How do you grip a protein surface made mostly of side chains that are comfortable in water? This largely helical site on S-ribosylhomocysteine lyase from Sporolactobacillus offers amides, acids and other polar groups around a lone leucine, and a binder must make up for the hydrogen bonds to water that it displaces.

The target sequence: MTERRKMNVESFNLDHTKVKAPYVRLVGVTKAPHGDEIYKYDVRFCQPNEEHMEMPALHSLEHLMAENIRNHIDNIFDVGPMGCQTGFYVSIIDNSSYDAILQALELTLTDVLNATEVPAANCYQCGWAASHDLVGAKKIAEKMLAHKAEWKEIYA

The starting design, a 64-residue minibinder: MTEYERSMRALRRIARRADPEFLRHVRSYMRVLRKARAEGKSPSYFRNIPRSLQRLLDKHQAAQ

Structure prediction before any mutation:
């Protein structure tokens, strides 16, 4: 068996062949110099190396998730897509509750299903306003919600 | 009265004040609450559902 090198980036040390999407995984906790803690979550929609979200739908889903999740949980630091287009990183300050993140995600994706437009999808508030797909974002959200019972089950 | 019953009552109160376009949100949140009860979620989980919907309603009404 080939020994794997320890990498500086946490996601490079995750064995992507051993996970089963969809899931919500606590990546880790970073302690800031003055004691605040940042909890980072790998919110994985697509099975690594098998499928990915198309960029217009992923972009619309990012806008919808980032805007809506803040209605459901305080102290969200960031919601950002992964470059591989299989998920999002969600980070939160000073909140250790995994169940609170799961609830916030469920309510956020419910809001996506009910959305009639993509928030901030204009040239004033978005860097590439031409690349959005609300219908695609809803299909992704619907599929993710349909597998909610599996979100805590990270490793097959 | 259970926390589930309090939360469902809160959702019904929101529904009475919501315009027709917002009612789909209310119905979706009622489904989420019923599912949460069926899954045996904690009382704090129930309380957050109507609180979240109220925040969404406040933003919806401010945009009108």
């Amino acid at each position: 068996m080939t020994e794997r090198r320890k990498m500086n980036v946490e996601s490079f040390n995750l064995d992507h062949t051993k996970v089963k999407a969809p899931y919500v995984r606590l990546v880790g906790v970073t302690k800031a110099p003055h004691g605040d803690e940042i909890y980072k979550y790998d919110v994985r929609f697509c099975q690594p190396n098998e499928e990915h979200m198309e960029m217009p739908a992923l972009h619309s889903l990012e806008h919808l998730m980032a805007e809506n999740i803040r209605n459901h949980i305080d102290n969200i630091f960031d919601v950002g897509p992964m470059g591989c287009q299989t998920g999002f990183y969600v980070s939160i300050i000073d909140n250790s509750s995994y169940d609170a993140i799961l609830q916030a995600l469920e309510l956020t994706l419910t809001d996506v299903l009910n959305a009639t437009e993509v928030p901030a999808a204009n040239c004033y508030q978005c860097g590439w306003a031409a690349s959005h797909d609300l219908v695609g974002a809803k299909k992704i959200a619907e599929k993710m919600l349909a597998h909610k019972a599996e979100w805590k089950e990270i490793y097959a | 009265m259970t926390e589930y019953e309090r939360s469902m009552r809160a959702l019904r109160r929101i529904a009475r004040r919501a315009d027709p376009e917002f009612l789909r949100h209310v119905r979706s949140y009622m489904r989420v609450l019923r599912k949460a009860r069926a899954e045996g979620k904690s009382p704090s989980y129930f309380r957050n559902i109507p609180r979240s919907l109220q925040r969404l309603l406040d933003k919806h009404q401010a945009a009108q």

However plausible, the structures and binding effects here are all computed, not measured.

The binder presents its second helix to the target's Leu107, Thr110, Asp111, Asn114 and Lys148, and its third to Asn71, His72, Asp74, Gln103 and Glu106. Each mutant is made from, and compared with, the best design so far: the incumbent.

We begin with tyrosine 45 to serine, in the binder's third helix. The tyrosine rests on the target's Gln103 and hydrogen-bonds to Glu106, with a backbone bond to Gln103 as well. When you put serine there, predicted affinity falls sharply, and no reliable bound arrangement emerges. Serine probably lacks the surface and reach to replace the ring.

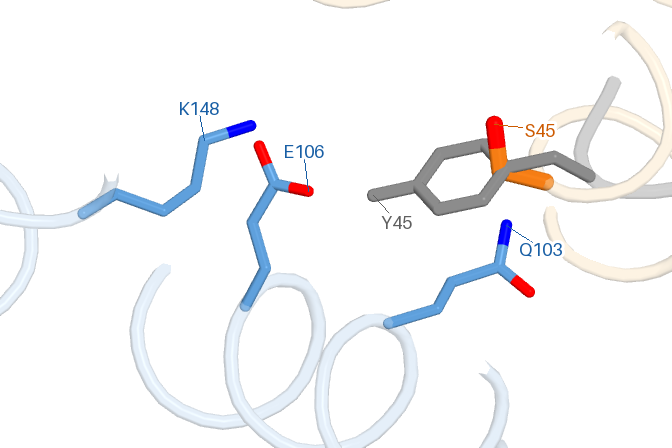
Tyrosine 45 to serine, overlaid on the incumbent's pose, with the old side chain gray, the new one orange and target residues Gln103, Glu106 and Lys148 blue. Each close-up shows one of several predicted models, with close polar atoms joined by dashes; the text counts only contacts that most of the models share.

Here we examine valine 32 to methionine, glutamate 39 to aspartate and arginine 55 to glycine. Val32 grazes the target's Glu106, Leu107 and Thr110, while Glu39 and Arg55 form salt bridges with its Lys148 and Asp74. Predicted binding is greatly diminished, and the binder's placement becomes uncertain. Glycine cannot keep a salt bridge and tends to loosen helices, but any of the swaps could contribute.

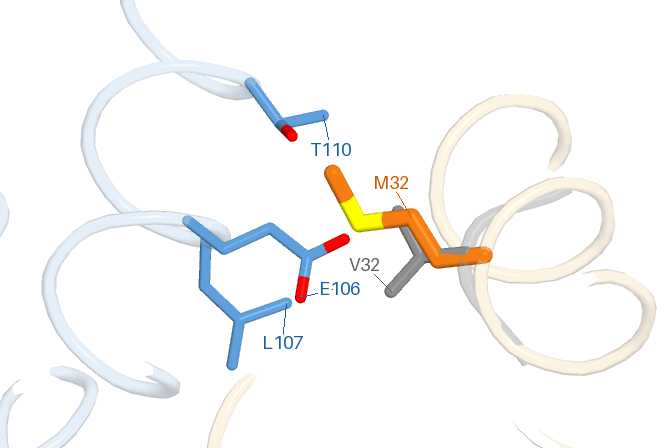
Valine 32 to methionine, overlaid on the incumbent's pose beside target Glu106, Leu107 and Thr110.

Next come arginine 24 to proline, tyrosine 45 to glutamine and lysine 59 to tyrosine. The old residues hydrogen-bond to the target at Asn114, Glu106 and Asn71, respectively. If these swaps are introduced, binding is expected to weaken severely. No convincing complex forms, perhaps because widely separated footholds change at once.

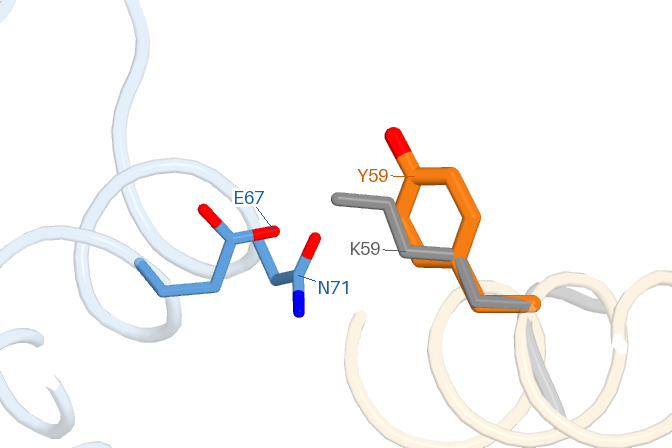
Lysine 59 to tyrosine, overlaid on the incumbent's pose near target Glu67 and Asn71.

Now look at histidine 25 to tryptophan with leucine 56 to tyrosine. His25 lies against the target's Asn114, and Leu56 brushes its Asn68, Asn71 and Asp111. The predicted call: much weaker binding. The binder finds no dependable seat, and one or both larger rings may be hard to accommodate.

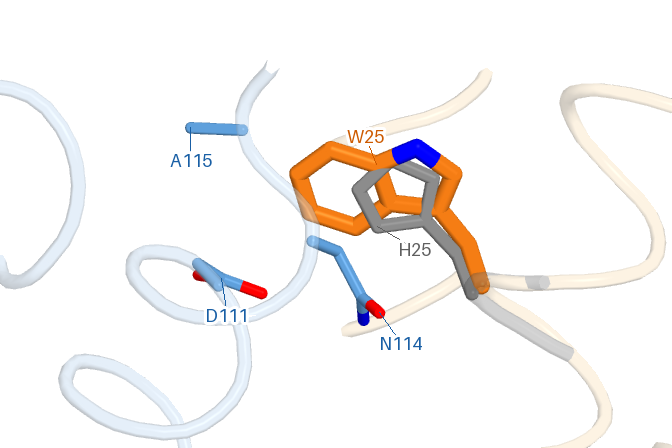
Histidine 25 to tryptophan, with target Asp111, Asn114 and Ala115.

Valine 32 to isoleucine and leucine 56 to lysine change two light contacts, near the target's Leu107 and Asn68 respectively. When you put both in, predicted affinity rises, and this mutant becomes the incumbent. Ile32 settles against Leu107 and Thr110, while Lys56 hydrogen-bonds to Asn68 and lies against Asp111. An extra methyl group plausibly suits the leucine, and an amine the polar, acidic patch, though their contributions cannot be separated.

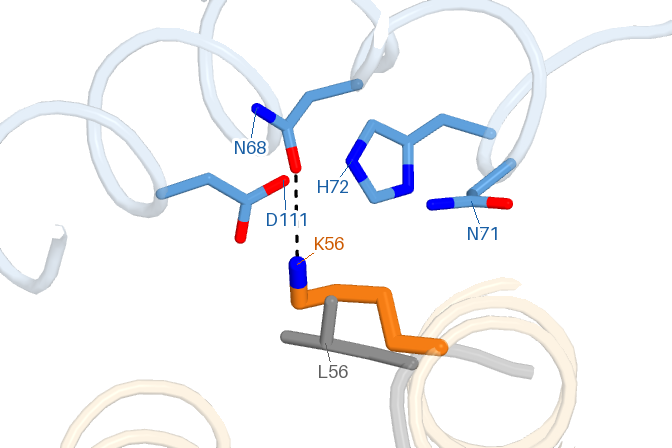
Leucine 56 to lysine, among target Asn68, Asn71, His72 and Asp111.

Here histidine 25 to asparagine is examined alone, where the second helix meets the target's Asn114. Modelled binding is enhanced, and the swap is kept. Asn25 leans on the same partner, so the contacts do not explain the gain; a compact amide may simply fit more easily.

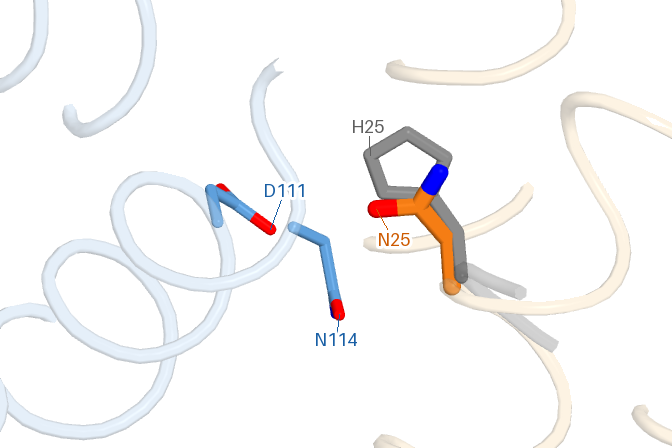
Histidine 25 to asparagine, beside target Asp111 and Asn114.

Another mutant combines glutamate 39 to aspartate, tyrosine 45 to serine and lysine 56 to asparagine, at residues that reach the target's Lys148, Gln103 and Asn68, respectively. If all three go in, binding is predicted to weaken greatly. The complex is left unresolved. Ser45 was damaging alone and could be enough to explain this.

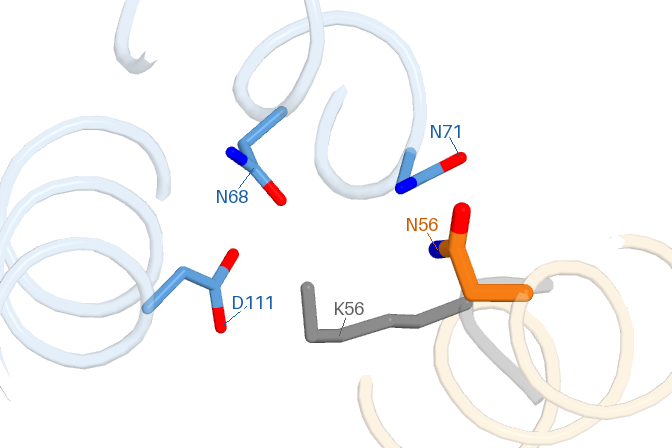
Lysine 56 to asparagine, overlaid on the incumbent's pose near target Asn68, Asn71 and Asp111.

Consider glutamate 21 to glutamine, arginine 24 to proline and proline 50 to alanine. Glu21 hydrogen-bonds to the target's Thr116, Arg24 by now only skims Asn114, and Pro50 has no lasting target contact. The predicted call: stronger binding, so all three carry forward. Gln21 keeps the hydrogen bond, Pro24 skims Asn114 and Ala50 stays clear, while the binder's Glu39 loses its bridge to Lys148. These contacts do not account for the gain, though removing a proline may steady the third helix.

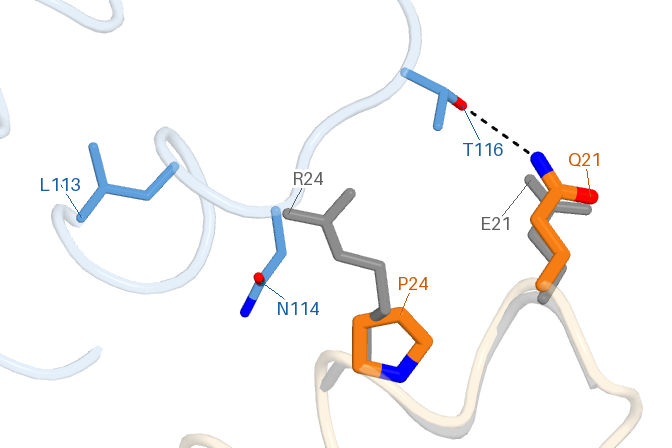
Arginine 24 to proline and glutamate 21 to glutamine, with target Leu113, Asn114 and Thr116.

Arginine 31 to glutamate, phenylalanine 46 to leucine and leucine 57 to phenylalanine all alter helix positions without a steady target partner. When you put them in, computed affinity rises, giving a new incumbent. The replacements also stay off the target, but the binder's Ile32 now presses on Glu106 too. A small adjustment in helix packing is one possible cause.

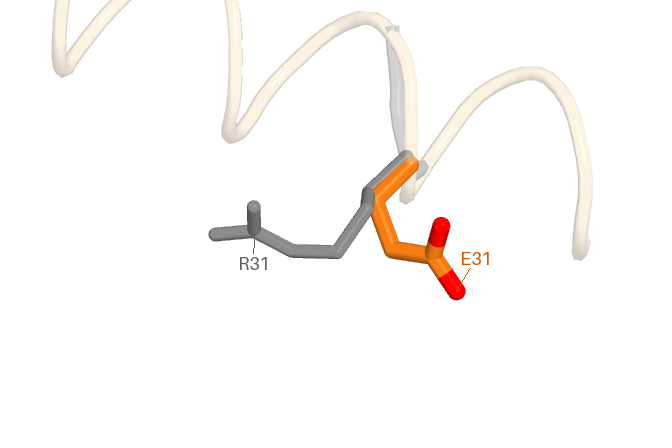
Arginine 31 to glutamate, with no target residue close enough to draw.

Here we examine asparagine 25 to glutamine with arginine 55 to leucine. Asn25 touches the target's Asn114, while Arg55 lies along Asn71 and pairs with Asp74. Predicted binding is diminished. Gln25 keeps its contact, but Leu55 hardly reaches Asn71, and the binder's Lys59 stops resting on that residue. The lost salt bridge is a likely cost, although it is not tested alone.

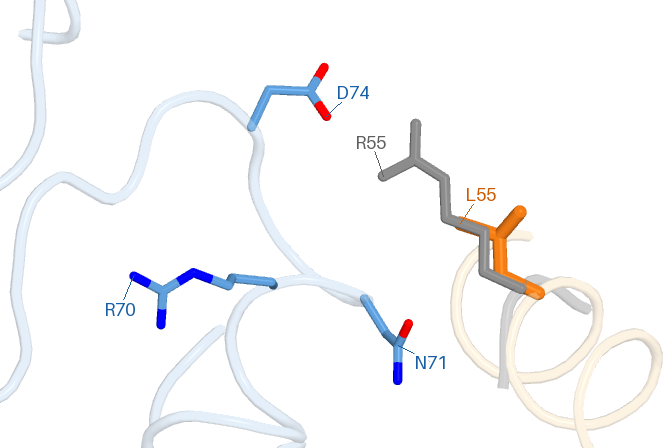
Arginine 55 to leucine, beside target Arg70, Asn71 and Asp74.

Next are asparagine 25 to leucine, glutamine 54 to arginine and lysine 56 to leucine. Asn25 meets the target's Asn114, Gln54 has no regular partner, and Lys56 engages Asn68 and Asp111. If these are introduced, binding is expected to weaken. Leu25 touches Thr110 and Asn114, Arg54 stays free, and Leu56 shifts to Asn71 and His72. Despite added contacts from the binder's Tyr29 and Arg55, nonpolar packing may be a poor trade for lysine's hydrogen bond and charge.

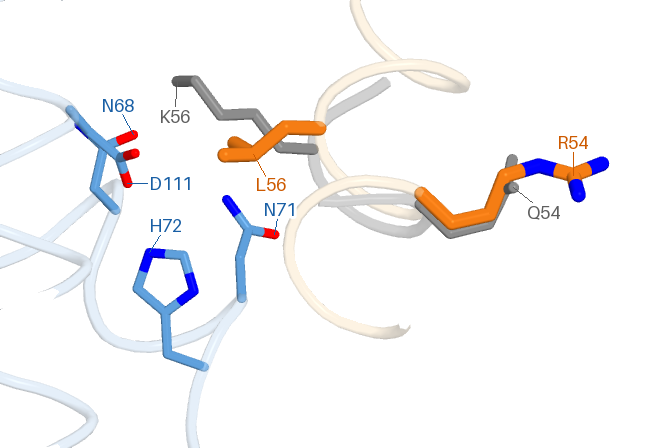
Lysine 56 to leucine and glutamine 54 to arginine, with target Asn68, Asn71, His72 and Asp111.

Now look at serine 52 to asparagine, where the third helix nestles against the target's His72 and hydrogen-bonds to it. The predicted call: much weaker binding. Asn52 keeps both interactions and reaches Leu107, and the binder's Arg55 gains a bond to the Asn71 backbone. However, the binder's Asn48 loses its bond to the His72 backbone, and Arg51 its salt bridge to Asp74. The extra bulk seems to push neighbors out of register.

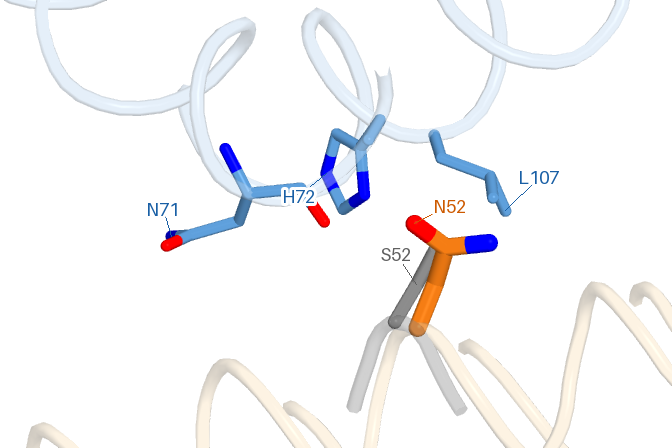
Serine 52 to asparagine, among target Asn71, His72 and Leu107.

Glutamine 21 to tyrosine, isoleucine 32 to histidine and serine 52 to histidine replace the partners of the target's Thr116, Leu107 patch and His72. When you put these rings in, predicted affinity falls steeply, with no trustworthy placement. Crowding at 52 would fit the asparagine result, though the other swaps may share the blame.

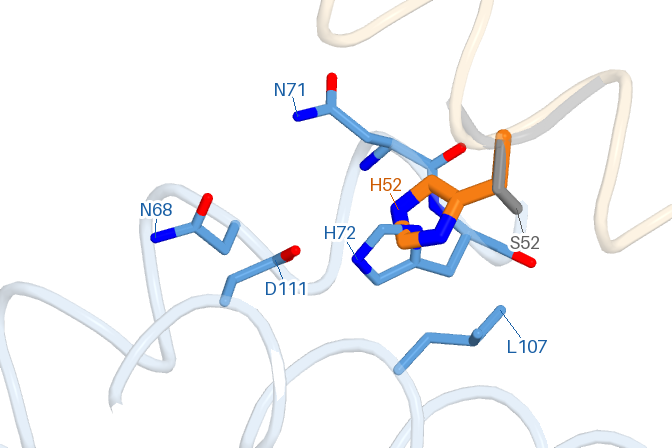
Serine 52 to histidine, overlaid on the incumbent's pose near target Asn68, Asn71, His72, Leu107 and Asp111.

Here lysine 35 to threonine is examined. This second-helix lysine began against the target's Lys148 but no longer holds a steady contact. Modelled binding is essentially unaffected, and the incumbent stays. Thr35 also finds no partner, which probably explains the indifference.

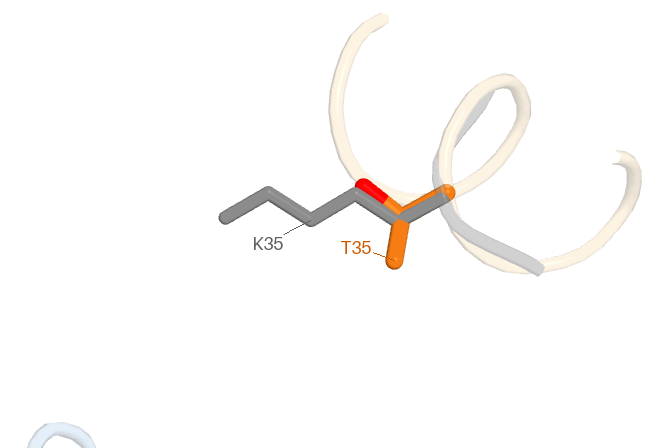
Lysine 35 to threonine, with no target residue near enough to show.

Another mutant joins asparagine 25 to leucine, isoleucine 32 to tyrosine and serine 52 to histidine, at contacts with the target's Asn114, Leu107 patch and His72. If these go in, binding is predicted to weaken drastically. No clear bound arrangement survives. Again, larger side chains at 32 and 52 may hold the helices off the surface.

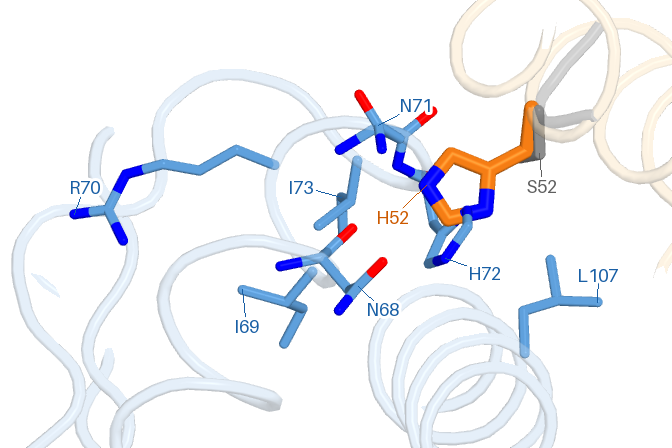
Serine 52 to histidine, overlaid on the incumbent's pose beside target residues Asn68 through Ile73 and Leu107.

Consider glutamate 31 to arginine, restoring the original residue at a second-helix position with no stable target contact. The predicted call: about the same binding, so Glu31 stays. Arg31 remains unengaged too, suggesting that the earlier gain involving this position owed more to Leu46, Phe57 or both.

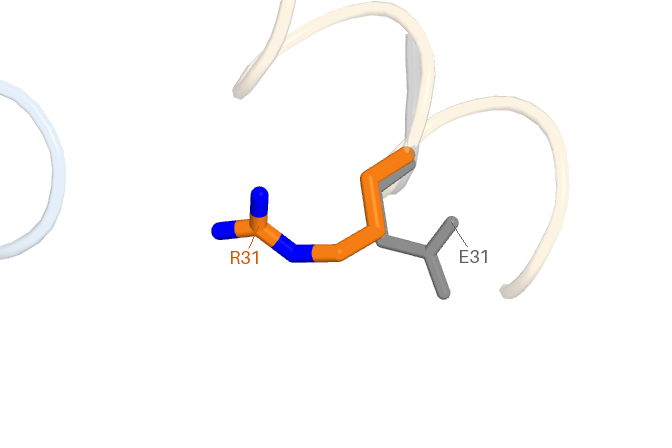
Glutamate 31 to arginine, with no target residue within drawing range.

Asparagine 25 to histidine comes paired with tyrosine 29 to leucine. Asn25 touches the target's Asn114, while Tyr29 covers Leu107 and hydrogen-bonds to His72 and Asp111. When you put both swaps in, predicted affinity falls. His25 still meets Asn114 and Leu29 still meets Leu107, but the tyrosine's hydrogen bonds vanish. Both swaps may cost something, since histidine already fared worse than asparagine at 25.

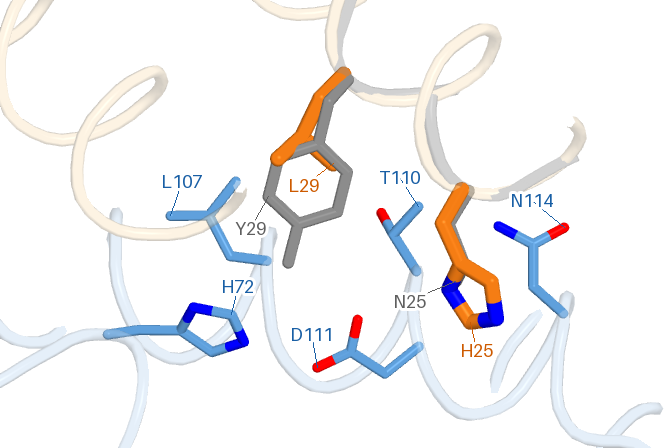
Tyrosine 29 to leucine and asparagine 25 to histidine, with target His72, Leu107, Thr110, Asp111 and Asn114.

The best design overall carries Gln21, Pro24, Asn25, Glu31, Ile32, Leu46, Ala50, Lys56 and Phe57. It is predicted to bind far better than the start, with a confidently modelled interface.

Its sequence: MTEYERSMRALRRIARRADPQFLPNVRSYMEILRKARAEGKSPSYLRNIARSLQRKFDKHQAAQ

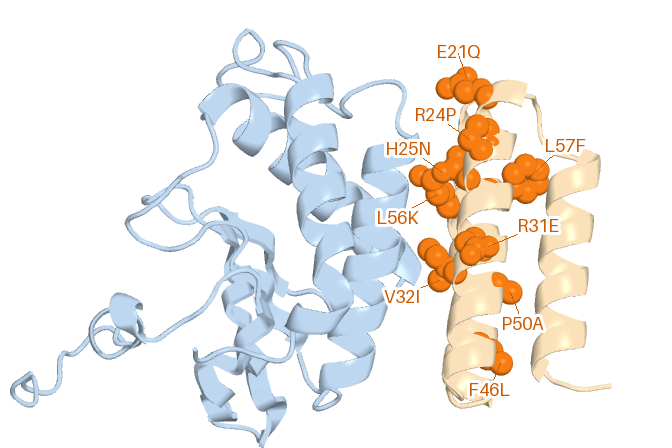
The whole final complex, with the target pale blue, the binder pale orange and side chains that differ from the start as orange spheres.

Against this target, the predictions favor a small nonpolar contact surrounded by well-matched polar groups. On the binder's second helix, that means a medium, branched Ile32 against the target's Leu107 and Thr110, and Tyr29 offering a ring to Leu107 and a hydroxyl to His72 and Asp111. Compact, polar Asn25 and Ser28 meet the target's Asn114, and Gln21 bonds to Thr116.

On the third helix, they favor an aromatic Tyr45 over the target's Gln103, with the amide of Asn48 and a small Ser52 at His72. Long, positive side chains complete the interface: Arg51 and Arg55 for the target's Asp74, Lys56 for Asn68 and Asp111, and Lys59 for Asn71.

The clearest things to avoid are shrinking binder position 45 and enlarging 52. Combined swaps also argue, less directly, against rings at 32 and leucine at 29, 55 or 56. In these models, extra contact tends not to pay when it costs existing hydrogen bonds and salt bridges.